The binder covers a surface formed by two helices and their neighbouring loops on a CRISPR-associated protein from Thermonema. One helix offers acidic and polar side chains around a valine, and the other offers two basic residues near a pair of alanines.

The target sequence, which may be one domain of the protein: MSGQVYKKCLINLSNHPFEGWGEAQKQAAIREFGAVEDLPFPEIPPQWGIEEVNRLAEEMTQQIVERQPLALHLAGEFTFCYQLVKRLEAAGIRCVVATSRRMVQQLADNRKEVRFEFVRFRDYYSLK

The starting binder, a nanobody of 112 residues: EVQLVESGGGLVQAGGSLRLSCVASGINISNDINAWYRQPPGNERDWVATIFKEALRYADSVKGRFTVSRDNAKNTLYLQMNSLEPEDTATYYCWDLKNKIWGQGTLVTVSS

Backbone model:
Amino acid sequence: MSGQVYKKCLINLSNHPFEGWGEAQKQAAIREFGAVEDLPFPEIPPQWGIEEVNRLAEEMTQQIVERQPLALHLAGEFTFCYQLVKRLEAAGIRCVVATSRRMVQQLADNRKEVRFEFVRFRDYYSLK
Amino acid sequence: EVQLVESGGGLVQAGGSLRLSCVASGINISNDINAWYRQPPGNERDWVATIFKEALRYADSVKGRFTVSRDNAKNTLYLQMNSLEPEDTATYYCWDLKNKIWGQGTLVTVSS
Repeated sequence: MSGQVYKKCLINLSNHPFEGWGEAQKQAAIREFGAVEDLPFPEIPPQWGIEEVNRLAEEMTQQIVERQPLALHLAGEFTFCYQLVKRLEAAGIRCVVATSRRMVQQLADNRKEVRFEFVRFRDYYSLK
Repeated sequence: EVQLVESGGGLVQAGGSLRLSCVASGINISNDINAWYRQPPGNERDWVATIFKEALRYADSVKGRFTVSRDNAKNTLYLQMNSLEPEDTATYYCWDLKNKIWGQGTLVTVSS
């Protein structure tokens, strides 16, 4: 039985689990997608060529399509993300990435505080 | 030779139905992600529907009217199109994601 095939949620494919997201980002995801399920970003060994990256992207595409998410949040190693996005678009899966504003605040003693303020989930492409 | 061949297109009045077929040869599509696309005259190809095992997905514009299915024994993908509208007029293509191949397309014309 493939209960996961019919789930309506955002799959989070990144190295930042939902629990660690800022509150604004969590609330935005729940509001738009209902729920979030983490899917750990796979290791992309630096010695891999395009054939290995393609093979992993194909496997991941099948897994995601089978789970039937409302959308996939995708952030990570560029070459894998590119190959995955192409395949997910072809399969009719919506892909997004969280955007944020980089906030730099000067502190005492030459220290700086860098914070990221969530802005939105931006689409990688339009499915029409 | 690896190919996908669509058939079943034609002229139909609004509100009518058509069933498209896509026969695969040289490859076995039964465990592949397959999709239907359509290209309206003078426009880009738009995604219509995807099938993988039991997972089915549809573009919002066709949800509830179109049904994608696959007969693995015949190595054939189908698109059942009901309640057709003039906006559905397009050349319909099937796609196999693993082999990255398109069919030649079959024209559907929906008249008002």

Numbering runs sequentially along each chain and follows no antibody scheme. The structures here are predicted, and every effect on binding is computed from them rather than measured.

At the start, the binder's CDR1 and CDR2 loops lie against target T61, Q62, V65 and E66, and CDR2 continues toward Q68 and I93. Framework residues Y37 and W47 cover target A90 to G92, while CDR3 sits by target E58 and R87. This design is the current lead until a change improves on it.

What happens with L97N, when a CDR3 leucine resting on target R87 becomes a polar asparagine? The modelled interaction gets stronger, and the change is kept. N97 only grazes target T61, R87 and A90, and binder A55 loses its contact with target E66. An amide may suit these partly charged surroundings better than leucine does, though such light contacts do not explain the gain.

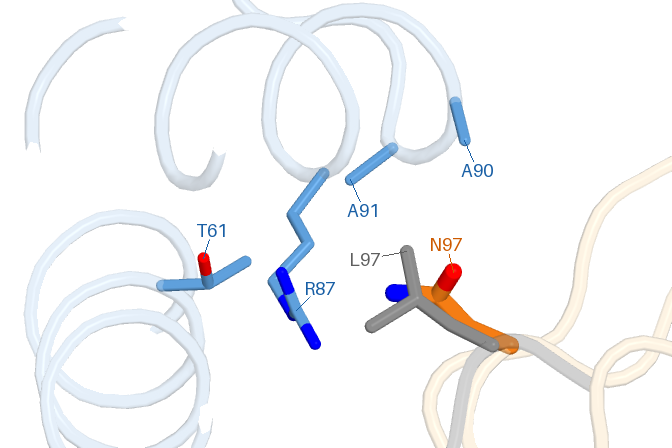
L97N with target T61, R87, A90 and A91, showing the old side chain in gray, the new one in orange and target residues in blue. Only one of the repeated predictions is pictured each time, with dashes for its possible hydrogen bonds; the text counts only contacts that most of the models share.

Next door, binder K98 just brushes target E58, so what does K98R do? The modelled interaction stays about the same, and the current lead keeps its lysine. The arginine finds no consistent partner, and binder R57 and Y58 lose their contacts with target Y6, apparently at little cost.

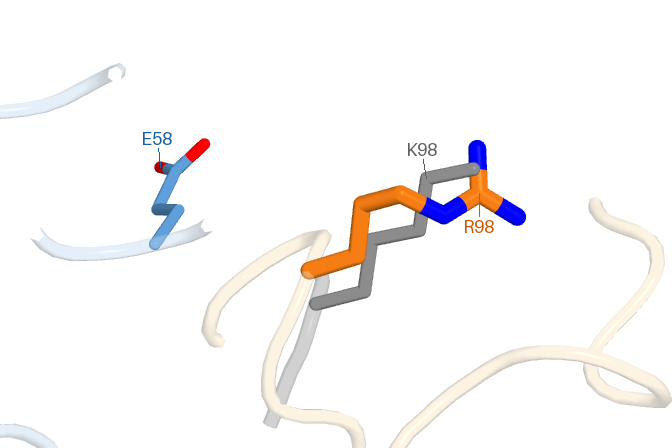
K98R beside target E58.

Binder K100 in CDR3 lies near another positive residue, target R87. What comes of reversing its charge with K100D? The result is a stronger modelled interaction, and D100 joins N97 in the current lead. The aspartate forms a salt bridge with target K86, so repulsion has probably given way to attraction. Elsewhere, binder W95 settles against target A91, the backbone of N97 hydrogen bonds to target R87, and binder D32 comes near target E58.

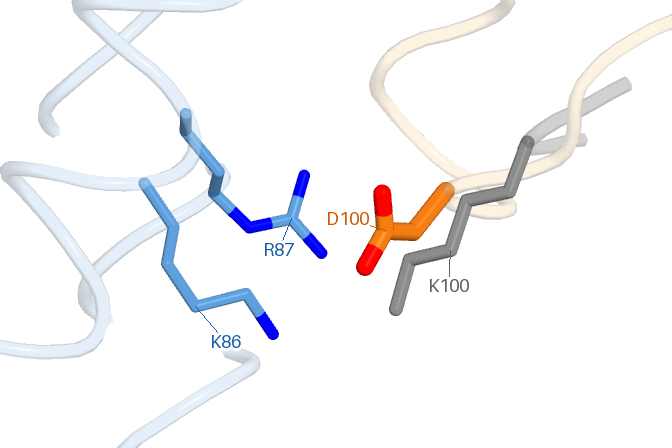
K100D with target K86 and R87.

In CDR2, R57 lies against target Q68 and I93 and hydrogen bonds to Q68 and the backbone of G92. How does R57Y fare? The modelled interaction gets much weaker, so arginine stays. The variant cannot be placed on the target with confidence, leaving no new contacts to interpret. A rigid ring probably cannot reproduce the reach and the multiple hydrogen bond donors of arginine.

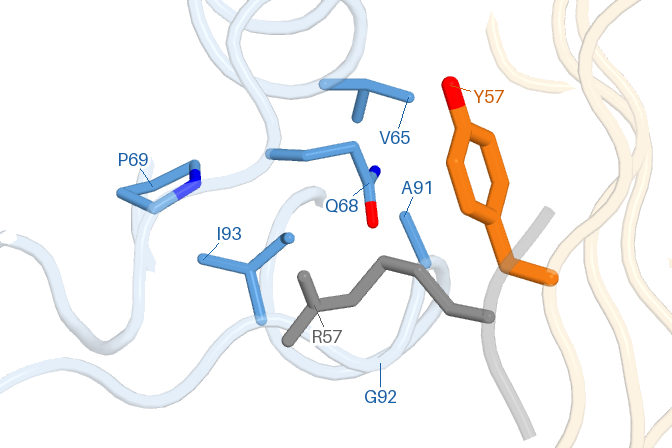
R57Y among target V65, Q68, P69, A91, G92 and I93.

What about L56I+K98R, where the backbone of L56 in CDR2 hydrogen bonds to target Q68, and K98 now leans on target E58? There is little difference in the modelled interaction, and neither change is adopted. I56 keeps only a glancing contact with Q68, while R98 leans on E58 as lysine does. Both changes preserve the character of the side chain, which may be why the pair is tolerated.

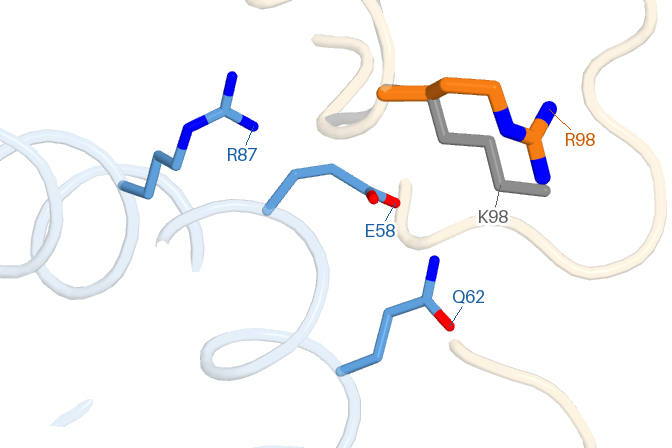
K98R with target E58, Q62 and R87.

Binder D32 in CDR1 sits close to target E58, acid beside acid. What follows when D32N removes the binder's charge? The modelled interaction weakens, and D32 remains. N32 makes no lasting contact with the target. The contacts do not explain this loss, a reminder that removing an apparent repulsion need not help.

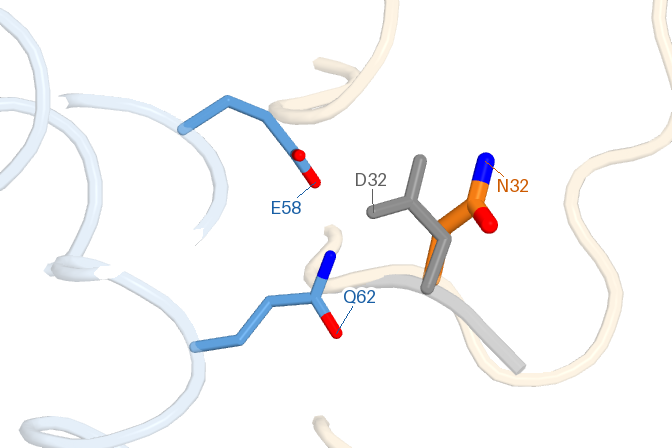
D32N near target E58 and Q62.

What does K98P do, putting proline in place of the CDR3 lysine that lies against target E58? It makes the modelled interaction far weaker and is dropped. Proline still touches E58, but neighbouring N97 loses its backbone and side-chain hydrogen bonds to target R87, and binder D32 is no longer near E58. Proline restricts the backbone, so it probably distorts the loop that positions N97.

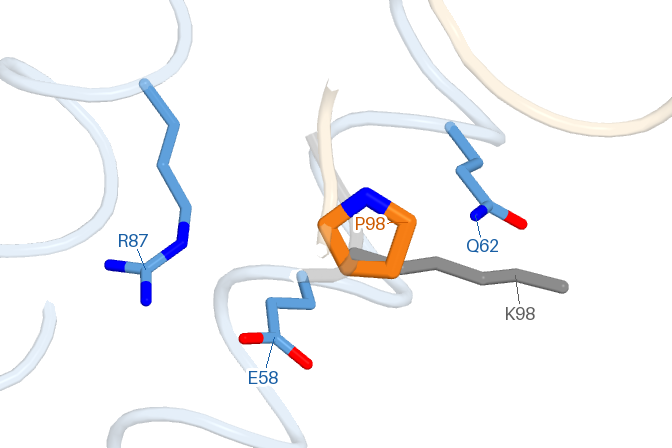
K98P with target E58, Q62 and R87.

The ring of F52 in CDR2 covers target Q62, V65 and E66, while binder K98 touches target E58. Where does F52G+K98R take the design? The modelled interaction gets much stronger, and both changes enter the current lead. G52 scarcely reaches E66, and R98 only skims target E58 and R87. New hydrogen bonds run from the binder's backbone, at N31 to target Q62 and at K53 and E54 to target E66. Meanwhile K53 gives up its salt bridge with E66, and binder I33 and R57 no longer rest on target T61 and Q68, respectively.

Removing the ring plausibly lets the CDR2 backbone approach the helix. The earlier neutral results with K98R fit that reading, but F52G is not tested alone, so the gain belongs to the pair.

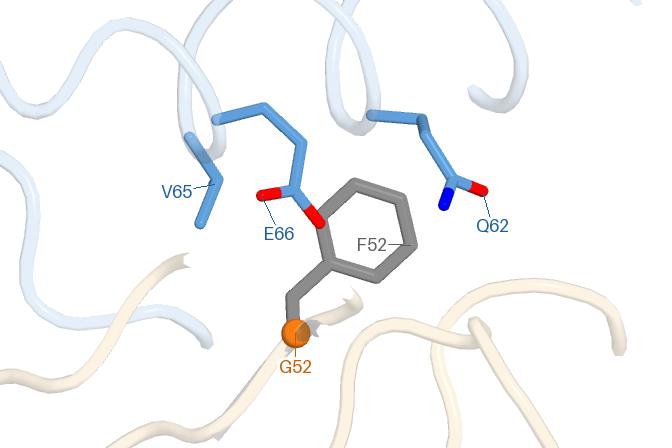
F52G with target Q62, V65 and E66.

Binder N31 in CDR1 now hydrogen bonds to target Q62 through its backbone. What is the effect of N31Y? The modelled interaction is essentially unchanged, and asparagine stays. Y31 makes the same backbone bond, which suggests that the side chain matters little here. Binder D100 also regains the salt bridge to target K86 that has loosened in the current lead, without a net benefit.

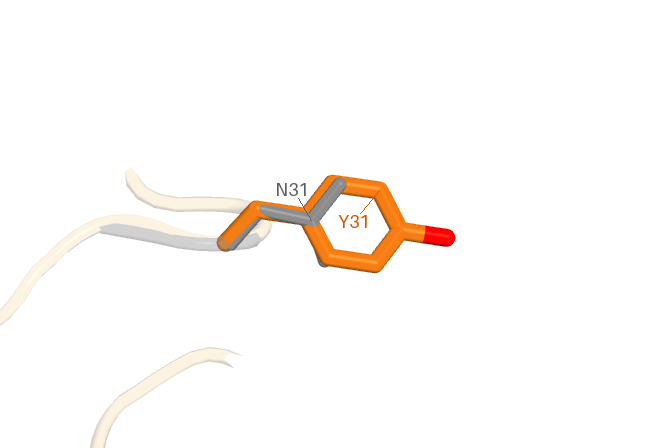
N31Y, with no target residue close enough to be drawn.

By now binder N97 touches target T61, hydrogen bonds to the backbone of target E58, and bonds to target R87 through both its backbone and side chain. What if N97L restores the original leucine? A much weaker modelled interaction results, and N97 is retained. Leucine lies against target E58, T61, Q62 and R87 but makes none of those bonds. Binder W95 and W102 lose contact with target R87 and A90, respectively. New hydrogen bonds from binder Y37 to the A90 backbone and from R98 to Q62 do not compensate, so the site appears to favor a polar link between the helices.

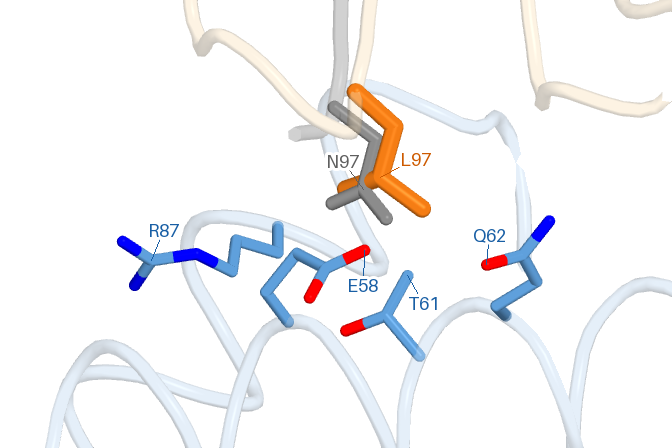
N97L among target E58, T61, Q62 and R87.

How does K53G+R98K turn out, given that K53 in CDR2 bonds to target E66 through its backbone and R98 lightly touches target E58 and R87? The modelled interaction gets weaker, and the pair is set aside. K98 keeps the same light contacts, but G53 hardly meets E66. Binder E54 and A55 lose their backbone bonds to that glutamate, and A55 no longer rests against it. A second consecutive glycine may leave CDR2 too flexible, although this trial does not separate the two changes.

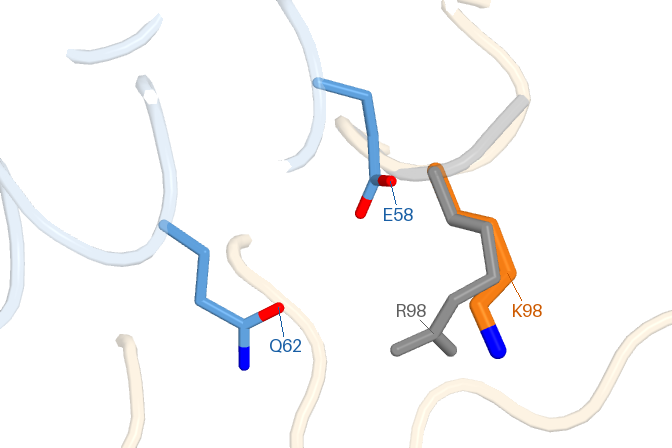
R98K with target E58 and Q62.

In CDR1, I33 sits on target Q62 and V65. What happens when I33V trims it by one carbon? The modelled interaction holds steady, and the current lead stands. Valine reaches the same two residues, and binder R98 moves against target E58, so the extra carbon seems dispensable.

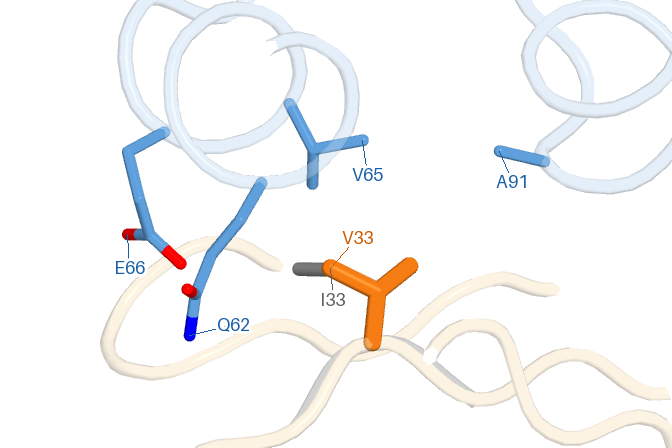
I33V with target Q62, V65, E66 and A91.

And what of I33L, which moves the branch point of that same side chain over target Q62 and V65? Again the modelled interaction is about level, and isoleucine stays. Leucine keeps both contacts and adds target T61, while binder D100 forms its salt bridge with target K86. The position seems to accept several aliphatic shapes, and added contacts do not guarantee a gain.

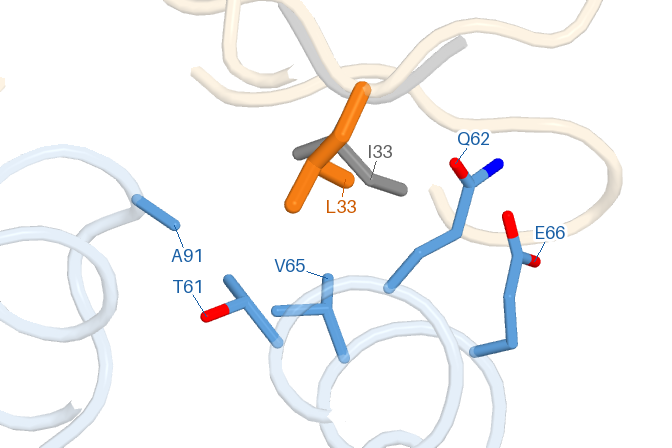
I33L with target T61, Q62, V65, E66 and A91.

In the current lead, D100 makes only faint contact with target K86 and R87. What does D100Q bring? It weakens the modelled interaction, so aspartate is kept. Glutamine lies against R87, binder Y37 gains a hydrogen bond to the backbone of target A90, and binder R98 meets target E58, while binder W102 loses A90. The likely cost is the missing negative charge, which can attract the basic pair even without a steady salt bridge.

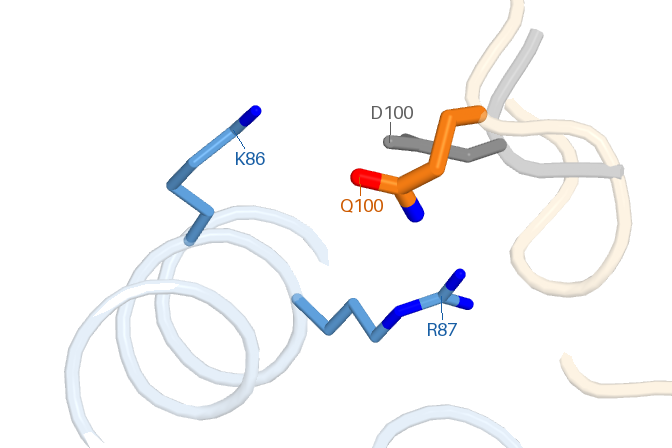
D100Q beside target K86 and R87.

What about E54N, at a CDR2 glutamate whose backbone hydrogen bonds to target E66? The modelled interaction hardly moves, and the change is not carried forward. N54 keeps that bond, so the backbone probably matters more here than the charge.

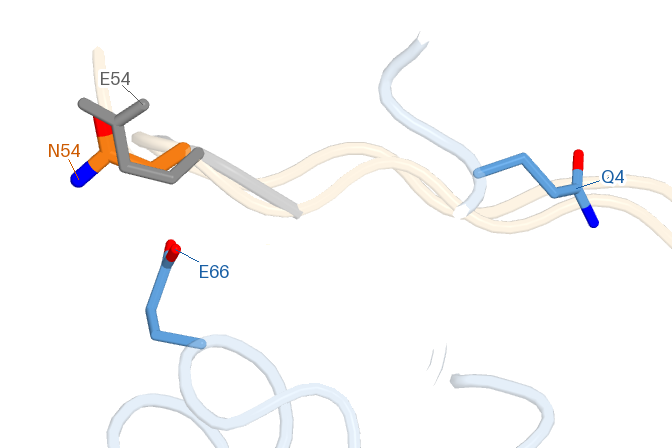
E54N with target Q4 and E66.

How does the design respond to N97A, which shortens the CDR3 residue that touches target T61 and hydrogen bonds to target E58 and R87? The modelled interaction becomes far weaker, and asparagine stays. Alanine merely brushes E58. Binder N31 also loses its backbone bond to target Q62, although D32 gains a hydrogen bond there. Since both leucine and alanine fall well short, the hydrogen bonding of asparagine is the likeliest source of its advantage.

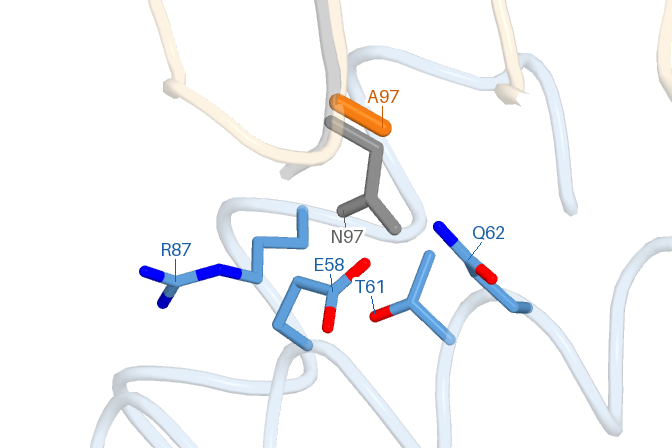
N97A among target E58, T61, Q62 and R87.

The best design overall carries F52G+L97N+K98R+K100D. Its modelled interaction is much stronger than that of the starting nanobody, and its interface is predicted with confidence.

Its sequence: EVQLVESGGGLVQAGGSLRLSCVASGINISNDINAWYRQPPGNERDWVATIGKEALRYADSVKGRFTVSRDNAKNTLYLQMNSLEPEDTATYYCWDNRNDIWGQGTLVTVSS

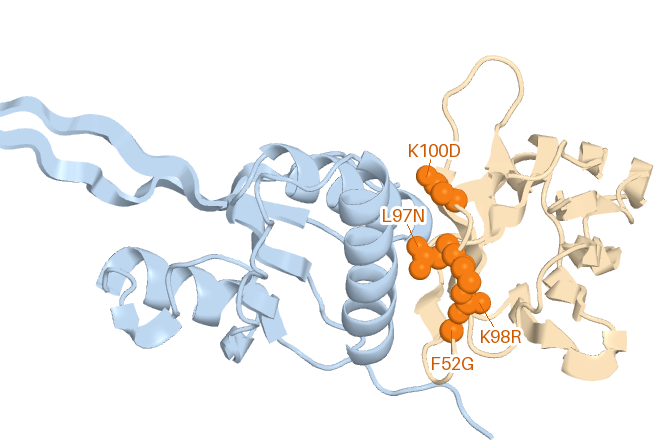
The whole final complex, with the target in pale blue, the binder in pale orange and the side chains that differ from the start as orange spheres.

So what does this target want from a binder? In CDR3, the predictions favor asparagine at 97 to link target E58 and R87, and a negative charge at 100 near target K86 and R87. In CDR2, they favor glycine at 52, tested together with arginine at 98, and a backbone at 53 to 55 that hydrogen bonds to target E66. They also favor arginine at 57, reaching the backbone of target P69 and G92. Binder Y37, W47, T50, W95 and W102 cover the patch around target A90 and A91, though no trial varies them. Isoleucine, valine or leucine serves at binder position 33, and positions 31 and 54 tolerate the alternatives tried.

On the binder, the predictions argue against leucine or alanine at 97, proline at 98, lysine or glutamine at 100, tyrosine at 57, asparagine at 32, and the pair K53G+R98K. Across this surface, they favor well-placed hydrogen bonds, many involving backbone, over added bulk.